Changes to a minibinder against an HTH marR-type domain

The target is an HTH marR-type domain-containing protein from Actinomycetota.

Target sequence: MTEDELVAGWRDLLSRYHHTWCALDKALRDGHELGASEFEVLDHLAESPCDKPALRMQELGASVHLSQSALSRVVARMEAEGLVSRAMCATDRRGIYVELTEDGRKRHAEAIATHRSVLAAKLA

Starting binder sequence: SDILADILMDRAWEIVLEIVETDLSEEEIERGKKEFRKYLEILKKYFPDDYKILKSYYDLFLN

Predicted starting complex, target first:
Amino acid sequence: MTEDELVAGWRDLLSRYHHTWCALDKALRDGHELGASEFEVLDHLAESPCDKPALRMQELGASVHLSQSALSRVVARMEAEGLVSRAMCATDRRGIYVELTEDGRKRHAEAIATHRSVLAAKLA
Amino acid sequence: SDILADILMDRAWEIVLEIVETDLSEEEIERGKKEFRKYLEILKKYFPDDYKILKSYYDLFLN
């Protein structure tokens, strides 16, 4: 692969990401009162294997590609909306955890078809 | 958000994680809380929305 081909491939990836992200954000806001980042938080929490889905703030930030300061603002807004709550585990794997609430689970279930439809339209 | 607010929030967040996730002495914890409260005072004055966020973490997990 030439350097020119590598750069062109990178720019194509960036363009597809940007257009897809903007489409997701618009569709989720219009249909479900969610930002794209808020949906990503819900989607990652819903993947958690426990009965009470929760992720550590550091793990969640890495998964959704946000700094801890940016994530703390998103989580605070989502908590004010009743979609998540914050908890601490002081024993095994100590940390601050973000937990999915019943309302968060419902909002995720309502929004996931919209999210996947946009992905299919923009990336398939 | 403002670059200064982001720096203060990130530094304060490092303190929270260190206190919550590692074994610190009582002296180290108190030093960290004192530094955290200094960041809270700056945020309270200049970035009140960020202050509210960070204050809520302090109240729930450090106080």
């Amino acid at each position: 692969m030439t350097e020119d081909e590598l750069v062109a491939g990178w720019r194509d990836l960036l363009s597809r990401y940007h257009h897809t992200w903007c489409a997701l954000d618009k569709a989720l806001r219009d249909g479900h009162e969610l930002g794209a980042s808020e949906f990503e938080v819900l989607d990652h929490l819903a993947e958690s294997p426990c009965d009470k889905p929760a992720l550590r703030m550091q793990e969640l930030g890495a998964s959704v590609h946000l700094s801890q300061s940016a994530l703390s603002r998103v989580v605070a807004r989502m908590e004010a909306e009743g979609l998540v709550s914050r908890a601490m585990c002081a024993t095994d794997r100590r940390g601050i955890y973000v937990e999915l609430t019943e309302d968060g689970r419902k909002r995720h279930a309502e929004a996931i078809a919209t999210h996947r439809s946009v992905l299919a339209a923009k990336l398939a | 958000s403002d670059i200064l607010a982001d720096i203060l929030m990130d530094r304060a967040w490092e303190i929270v994680l260190e206190i919550v996730e590692t074994d610190l002495s009582e002296e180290e914890i108190e030093r960290g809380k004192k530094e955290f409260r200094k960041y809270l005072e700056i945020l309270k004055k200049y970035f009140p929305d960020d202050y509210k966020i960070l204050k809520s973490y302090y109240d729930l997990f450090l106080n």

All complexes here are modeled, and every binding outcome is a prediction drawn from them rather than a measurement.

Round 1. With A5E and L60F, the binder is predicted to bind worse. In helix 1, E5 only grazes target R73, as A5 does, and forms no salt bridge. In helix 3, F60 rests against target A87, where L60 brushes target R86, and binder M9 gains contact with target S69. These added contacts do not explain the decline. The starting design remains the parent.

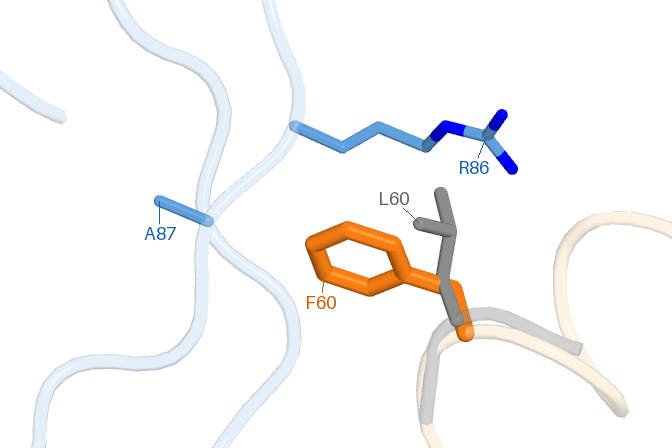
L60F near target R86 and A87, with the old side chain gray, the new one orange and target residues blue. The close-ups each come from a single predicted structure, whose polar contacts are dashed; the text goes by what most predictions agree on, which may be fewer bonds.

Round 2. R31E leaves predicted binding about the same. Neither side chain at this helix 2 position makes steady contact with the target, which probably explains why reversing the charge matters so little. The change is not kept.

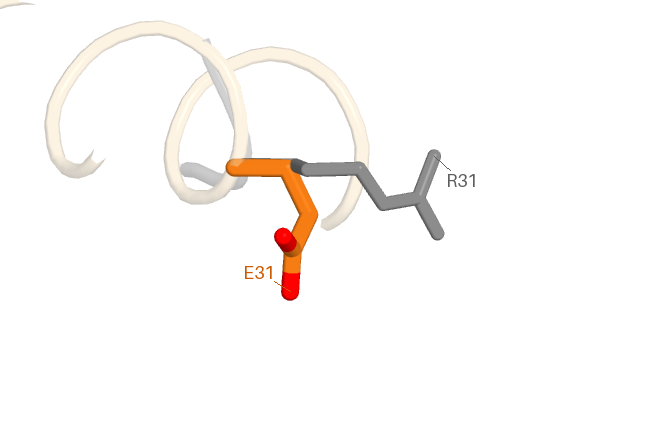
R31E, with no target residue close enough to draw.

Round 3. E41A comes out level with the parent in the prediction. This position is also in helix 2, and neither the glutamate nor the alanine has a lasting target contact. The parent stays.

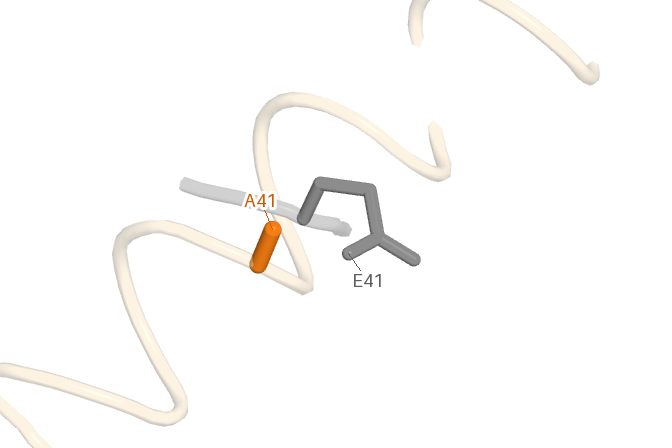
E41A, with no target residue near enough to show.

Round 4. W13Q, Y57S and F61W together give a far poorer predicted binder. In the parent, W13 in helix 1 lies against target M57, Q68 and I96 and hydrogen-bonds to Q68. In helix 3, Y57 covers target S72, R86 and I96, and F61 covers target R86, A87, M88 and I96. The variant has no reliable modeled placement. Replacing two rings with smaller polar groups may strip the cover from target I96, though the bulkier W61 could also contribute. All three are dropped.

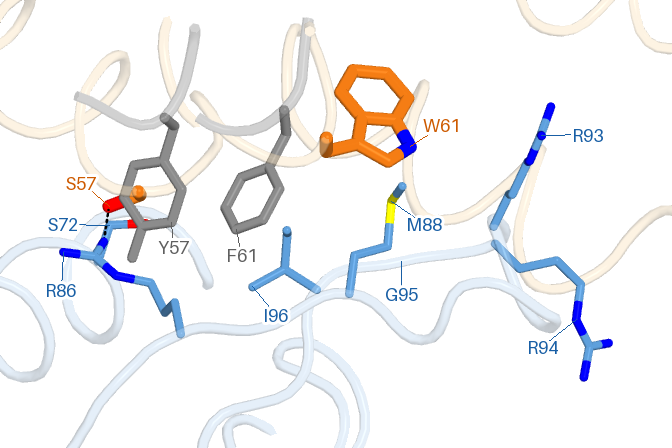
F61W and Y57S among target residues including S72, R86, M88 and I96.

Round 5. The combination of R11A, L60M and F61Y is predicted to bind better. Position 11 in helix 1 has no steady target contact either way. The flexible M60 settles against target R86, which L60 only skims. Y61 hydrogen-bonds to the backbone of target A87 and keeps target I96, but loses the ring's packing with target R86, A87 and M88. Binder M9 gains target S69, while V20 loses target M88 and Y57 loses target S72. The new helix 3 contacts may account for the gain, but no change is isolated. This becomes the parent.

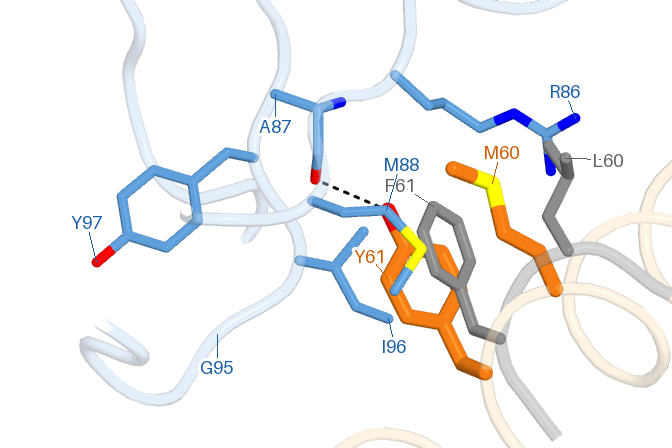
F61Y and L60M beside target residues including R86, A87, M88 and I96.

Round 6. D6N, M9I and L17R, all in helix 1, come out far behind in the prediction. In the parent, D6 forms a salt bridge with target R73, M9 touches target S69 and L17 leans on target Q58. The variant cannot be placed with confidence. Removing an acid and adding an arginine plausibly suits this arginine-rich surface poorly, but the effects cannot be separated. None is kept.

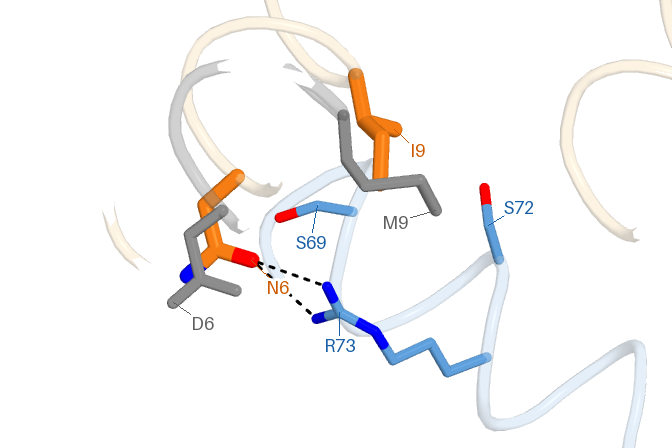
M9I and D6N near target S69, S72 and R73.

Round 7. With T22V and D50P, predicted binding is far worse. The parent's loop residue T22 makes a backbone hydrogen bond with target R94, and D50 in helix 3 pairs with target R73. The variant's position on the target is uncertain. Proline cannot form that salt bridge and may disturb the helix, though V22 may share the blame. The parent is unchanged.

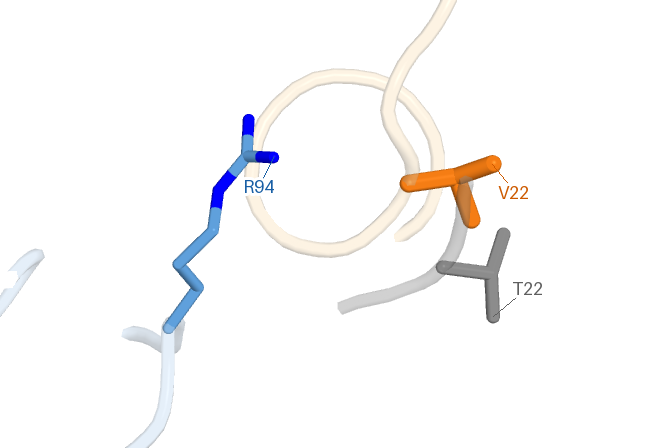
T22V next to target R94.

Round 8. I53L alone makes a far poorer predicted binder. I53 in helix 3 fits against target S72, R73 and A76. L53 keeps S72 and R73 but loses A76, and binder V20 loses target I96. The two side chains are equal in size, so the site seems to prefer isoleucine's branching close to the backbone. I53 stays.

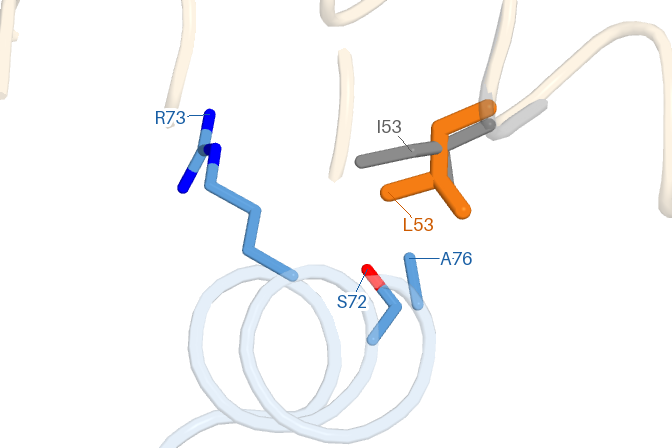
I53L against target S72, R73 and A76.

Round 9. W13F comes out ahead in the prediction. In this parent, W13 contacts target M57, Q68, S69, S72 and I96 and hydrogen-bonds to S72. F13 keeps only the packing with Q68 and S72, while binder L17 now reaches target I96. The lost contacts do not explain a gain, but the smaller ring may let helix 1 sit more comfortably. F13 is carried forward.

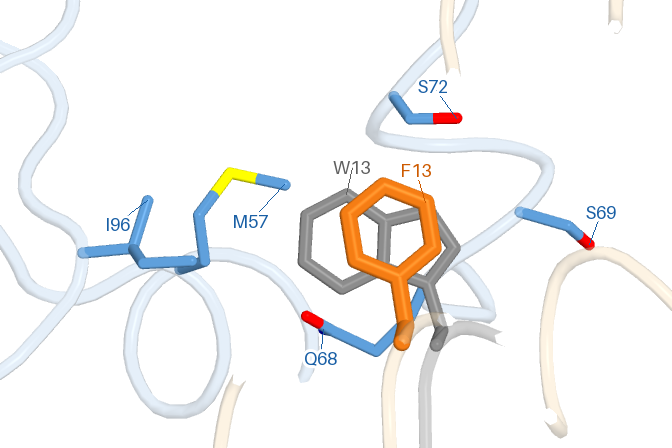
W13F among target M57, Q68, S69, S72 and I96.

Round 10. V16L yields a better predicted binder. Both side chains at this helix 1 position touch target I96, so no new partner accounts for the result. The longer leucine may cover that nonpolar strand residue more fully, and it is also more at home in a helix. L16 joins the parent.

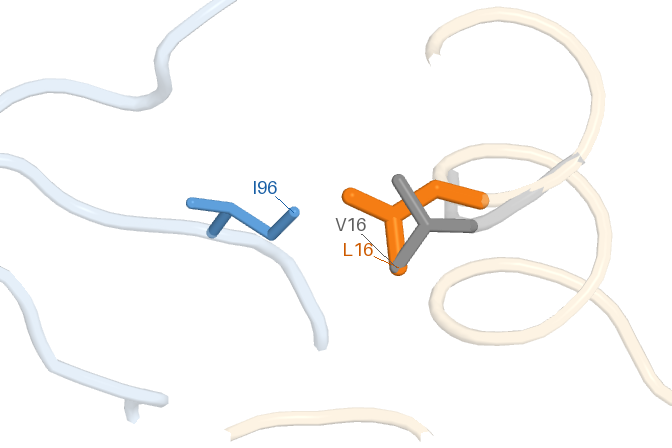
V16L beside target I96.

Round 11. R31E, now on the updated parent, again makes no appreciable difference to the prediction. As in round 2, neither residue holds any contact with the target. R31 stays.

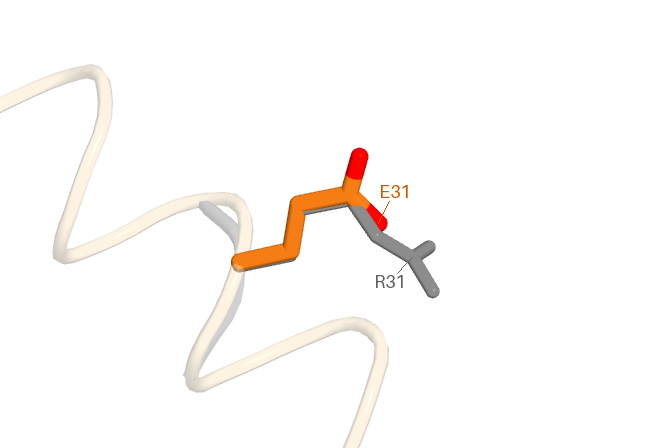
R31E, with no target residue within drawing range.

Round 12. The variant with F13Y, T22I and Y61D is predicted to bind far worse. In the parent, F13 rests on target Q68 and S72, and T22 just reaches target R94. Y61 lies over target A87, M88 and I96 and hydrogen-bonds to the A87 backbone. No dependable arrangement emerges for the variant. A short, charged aspartate is a likely misfit on that nonpolar patch, although the other changes may also cost something. All are discarded.

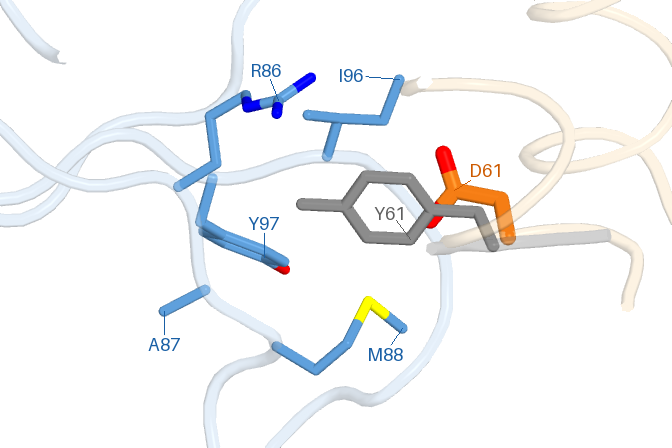
Y61D near target R86, A87, M88, I96 and Y97.

Round 13. D6T with V20D falls far behind in the prediction. T6 loses the salt bridge to target R73 and only brushes it and target S69. V20 in helix 1 sits against target G95, whereas D20 touches and hydrogen-bonds with both target R94 and G95. Elsewhere, binder L17 loses target I96, E21 loses target G95 and Y61 loses packing with target A87. The new hydrogen bonds apparently cannot offset the lost charge pair and looser packing. Neither change is kept.

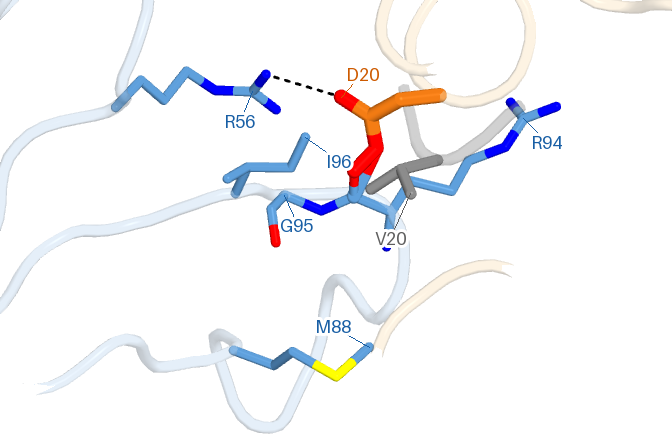
V20D among target R56, M88, R94, G95 and I96.

Round 14. L17N and Y61F together are predicted to bind better. L17 presses against target Q58 and I96, while the polar N17 only skims these and target Q68. F61 gives up the hydrogen bond to the target A87 backbone but adds target R86 to its packing with A87, M88 and I96. Binder V20 regains target I96, and E21 trades contact with target G95 for a backbone hydrogen bond to target R94. Closer packing along the target's strands may be the reason, though neither change can take the credit alone. This is the new parent.

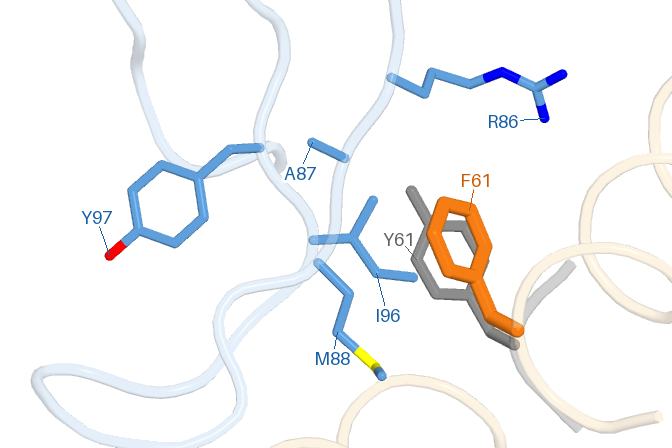
Y61F against target R86, A87, M88, I96 and Y97.

Round 15. D23E is predicted to bind about as well as the parent. Both acids form a salt bridge with target R94, and the binder loop presumably absorbs the extra length. D23 is retained.

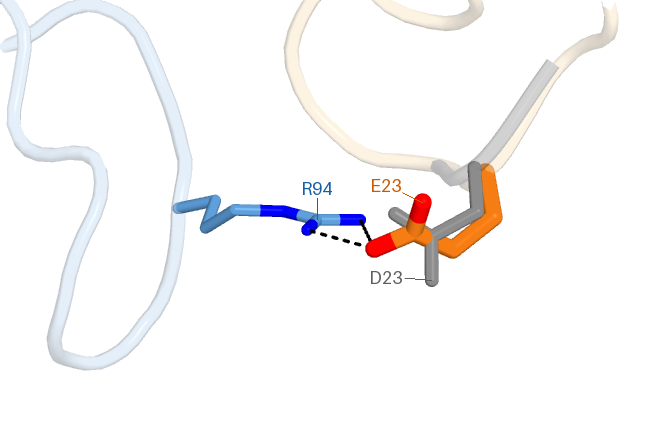
D23E next to target R94.

Round 16. A5Y and T22Y make a far poorer predicted binder. Where A5 only grazes target R73, Y5 lies against target S69 and R73 and hydrogen-bonds to R73. However, binder D6 loses its salt bridge to that arginine, and D10 loses its hydrogen bonds to target S69. Y22, like T22, hardly meets target R94. The ring at position 5 may be displacing more useful polar contacts, but it is not tested alone. The parent stays.

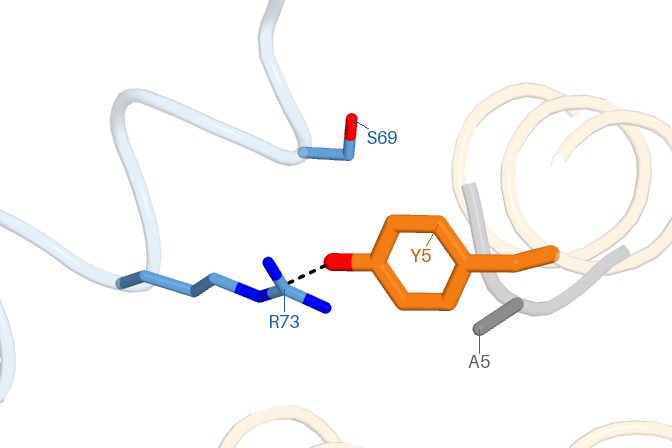
A5Y near target S69 and R73.

Round 17. F13M with S56T comes out far behind in the prediction. M13 keeps target S72 but loses target Q68. In helix 3, T56 hydrogen-bonds to target R86 just as S56 does. Binder I53 loses target S72, while D10 gains packing with target S69 and Y57 gains a hydrogen bond to the target S72 backbone. Methionine may fill the site less well than a flat ring, though threonine's extra methyl could matter too. Both are dropped.

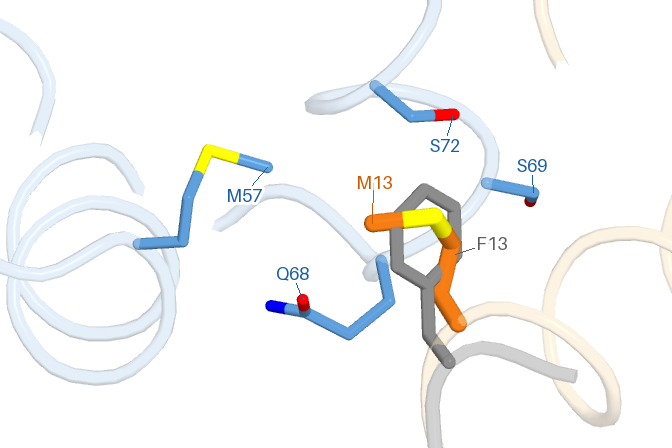
F13M among target M57, Q68, S69 and S72.

Round 18. With N17D, E21K and Y57Q, the binder is predicted to bind far worse. D17 gains a hydrogen bond to target Q58. E21 in helix 1 has a salt bridge to target R56 and a backbone hydrogen bond to target R94, whereas K21 loses both and brings a positive charge close to R56. Y57 spans target M57, S72, R86 and I96, but Q57 only brushes S72 and R86. Repulsion and lost packing probably outweigh the new bond. None is kept.

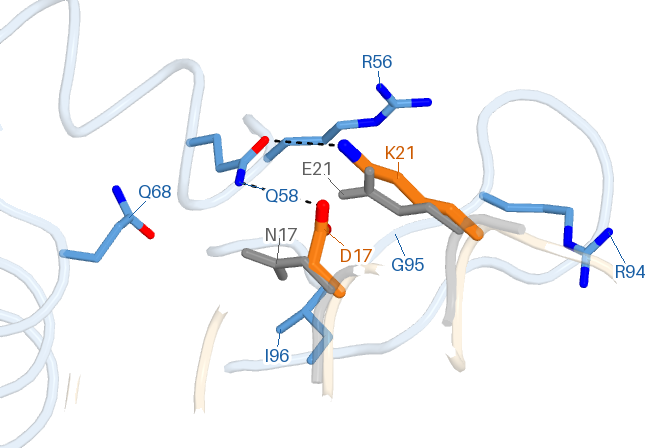
E21K and N17D among target residues including R56, Q58, Q68 and R94.

The best design is the parent from round 14, which is predicted to bind far better than the start and has a confidently modeled interface. It carries R11A, W13F, V16L, L17N and L60M, with position 61 back at phenylalanine.

Final binder sequence: SDILADILMDAAFEILNEIVETDLSEEEIERGKKEFRKYLEILKKYFPDDYKILKSYYDMFLN

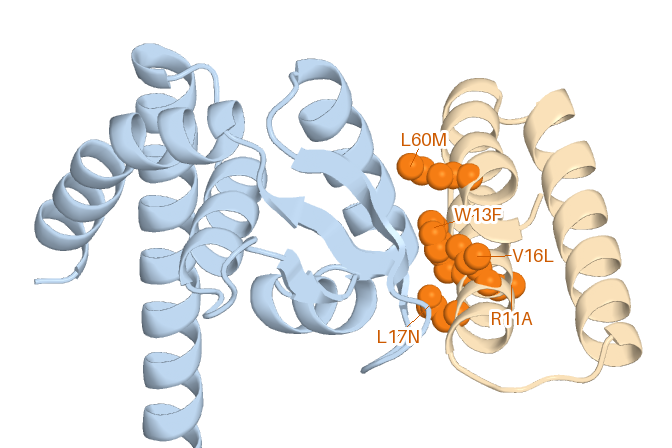
The final complex, with the target pale blue, the binder pale orange and side chains that differ from the start as orange spheres.

The predictions favor a binder that covers target I96 and its neighbors with nonpolar side chains: leucine at 16, valine at 20 and aromatic rings at Y57 and F61. Along the target helix bearing Q68, S72 and A76, shape appears to matter, with phenylalanine preferred to tryptophan at binder position 13 and isoleucine to leucine at 53. M60 and N17 belong to the best design, though their individual contributions are unresolved.

Around this core, the predictions favor acids facing the target's arginines: D6 and D50 for target R73, E21 for target R56, and either aspartate or glutamate at 23 for target R94. Binder D10 hydrogen-bonds to target S69, and binder S56 to target R86. Positions 31 and 41 tolerate the changes tried. Judging mostly from combined changes, the things to avoid are removing those acids, placing a positive charge near target R56, putting small polar or charged groups in the nonpolar core, and adding bulk at position 5 at the expense of the neighboring polar contacts.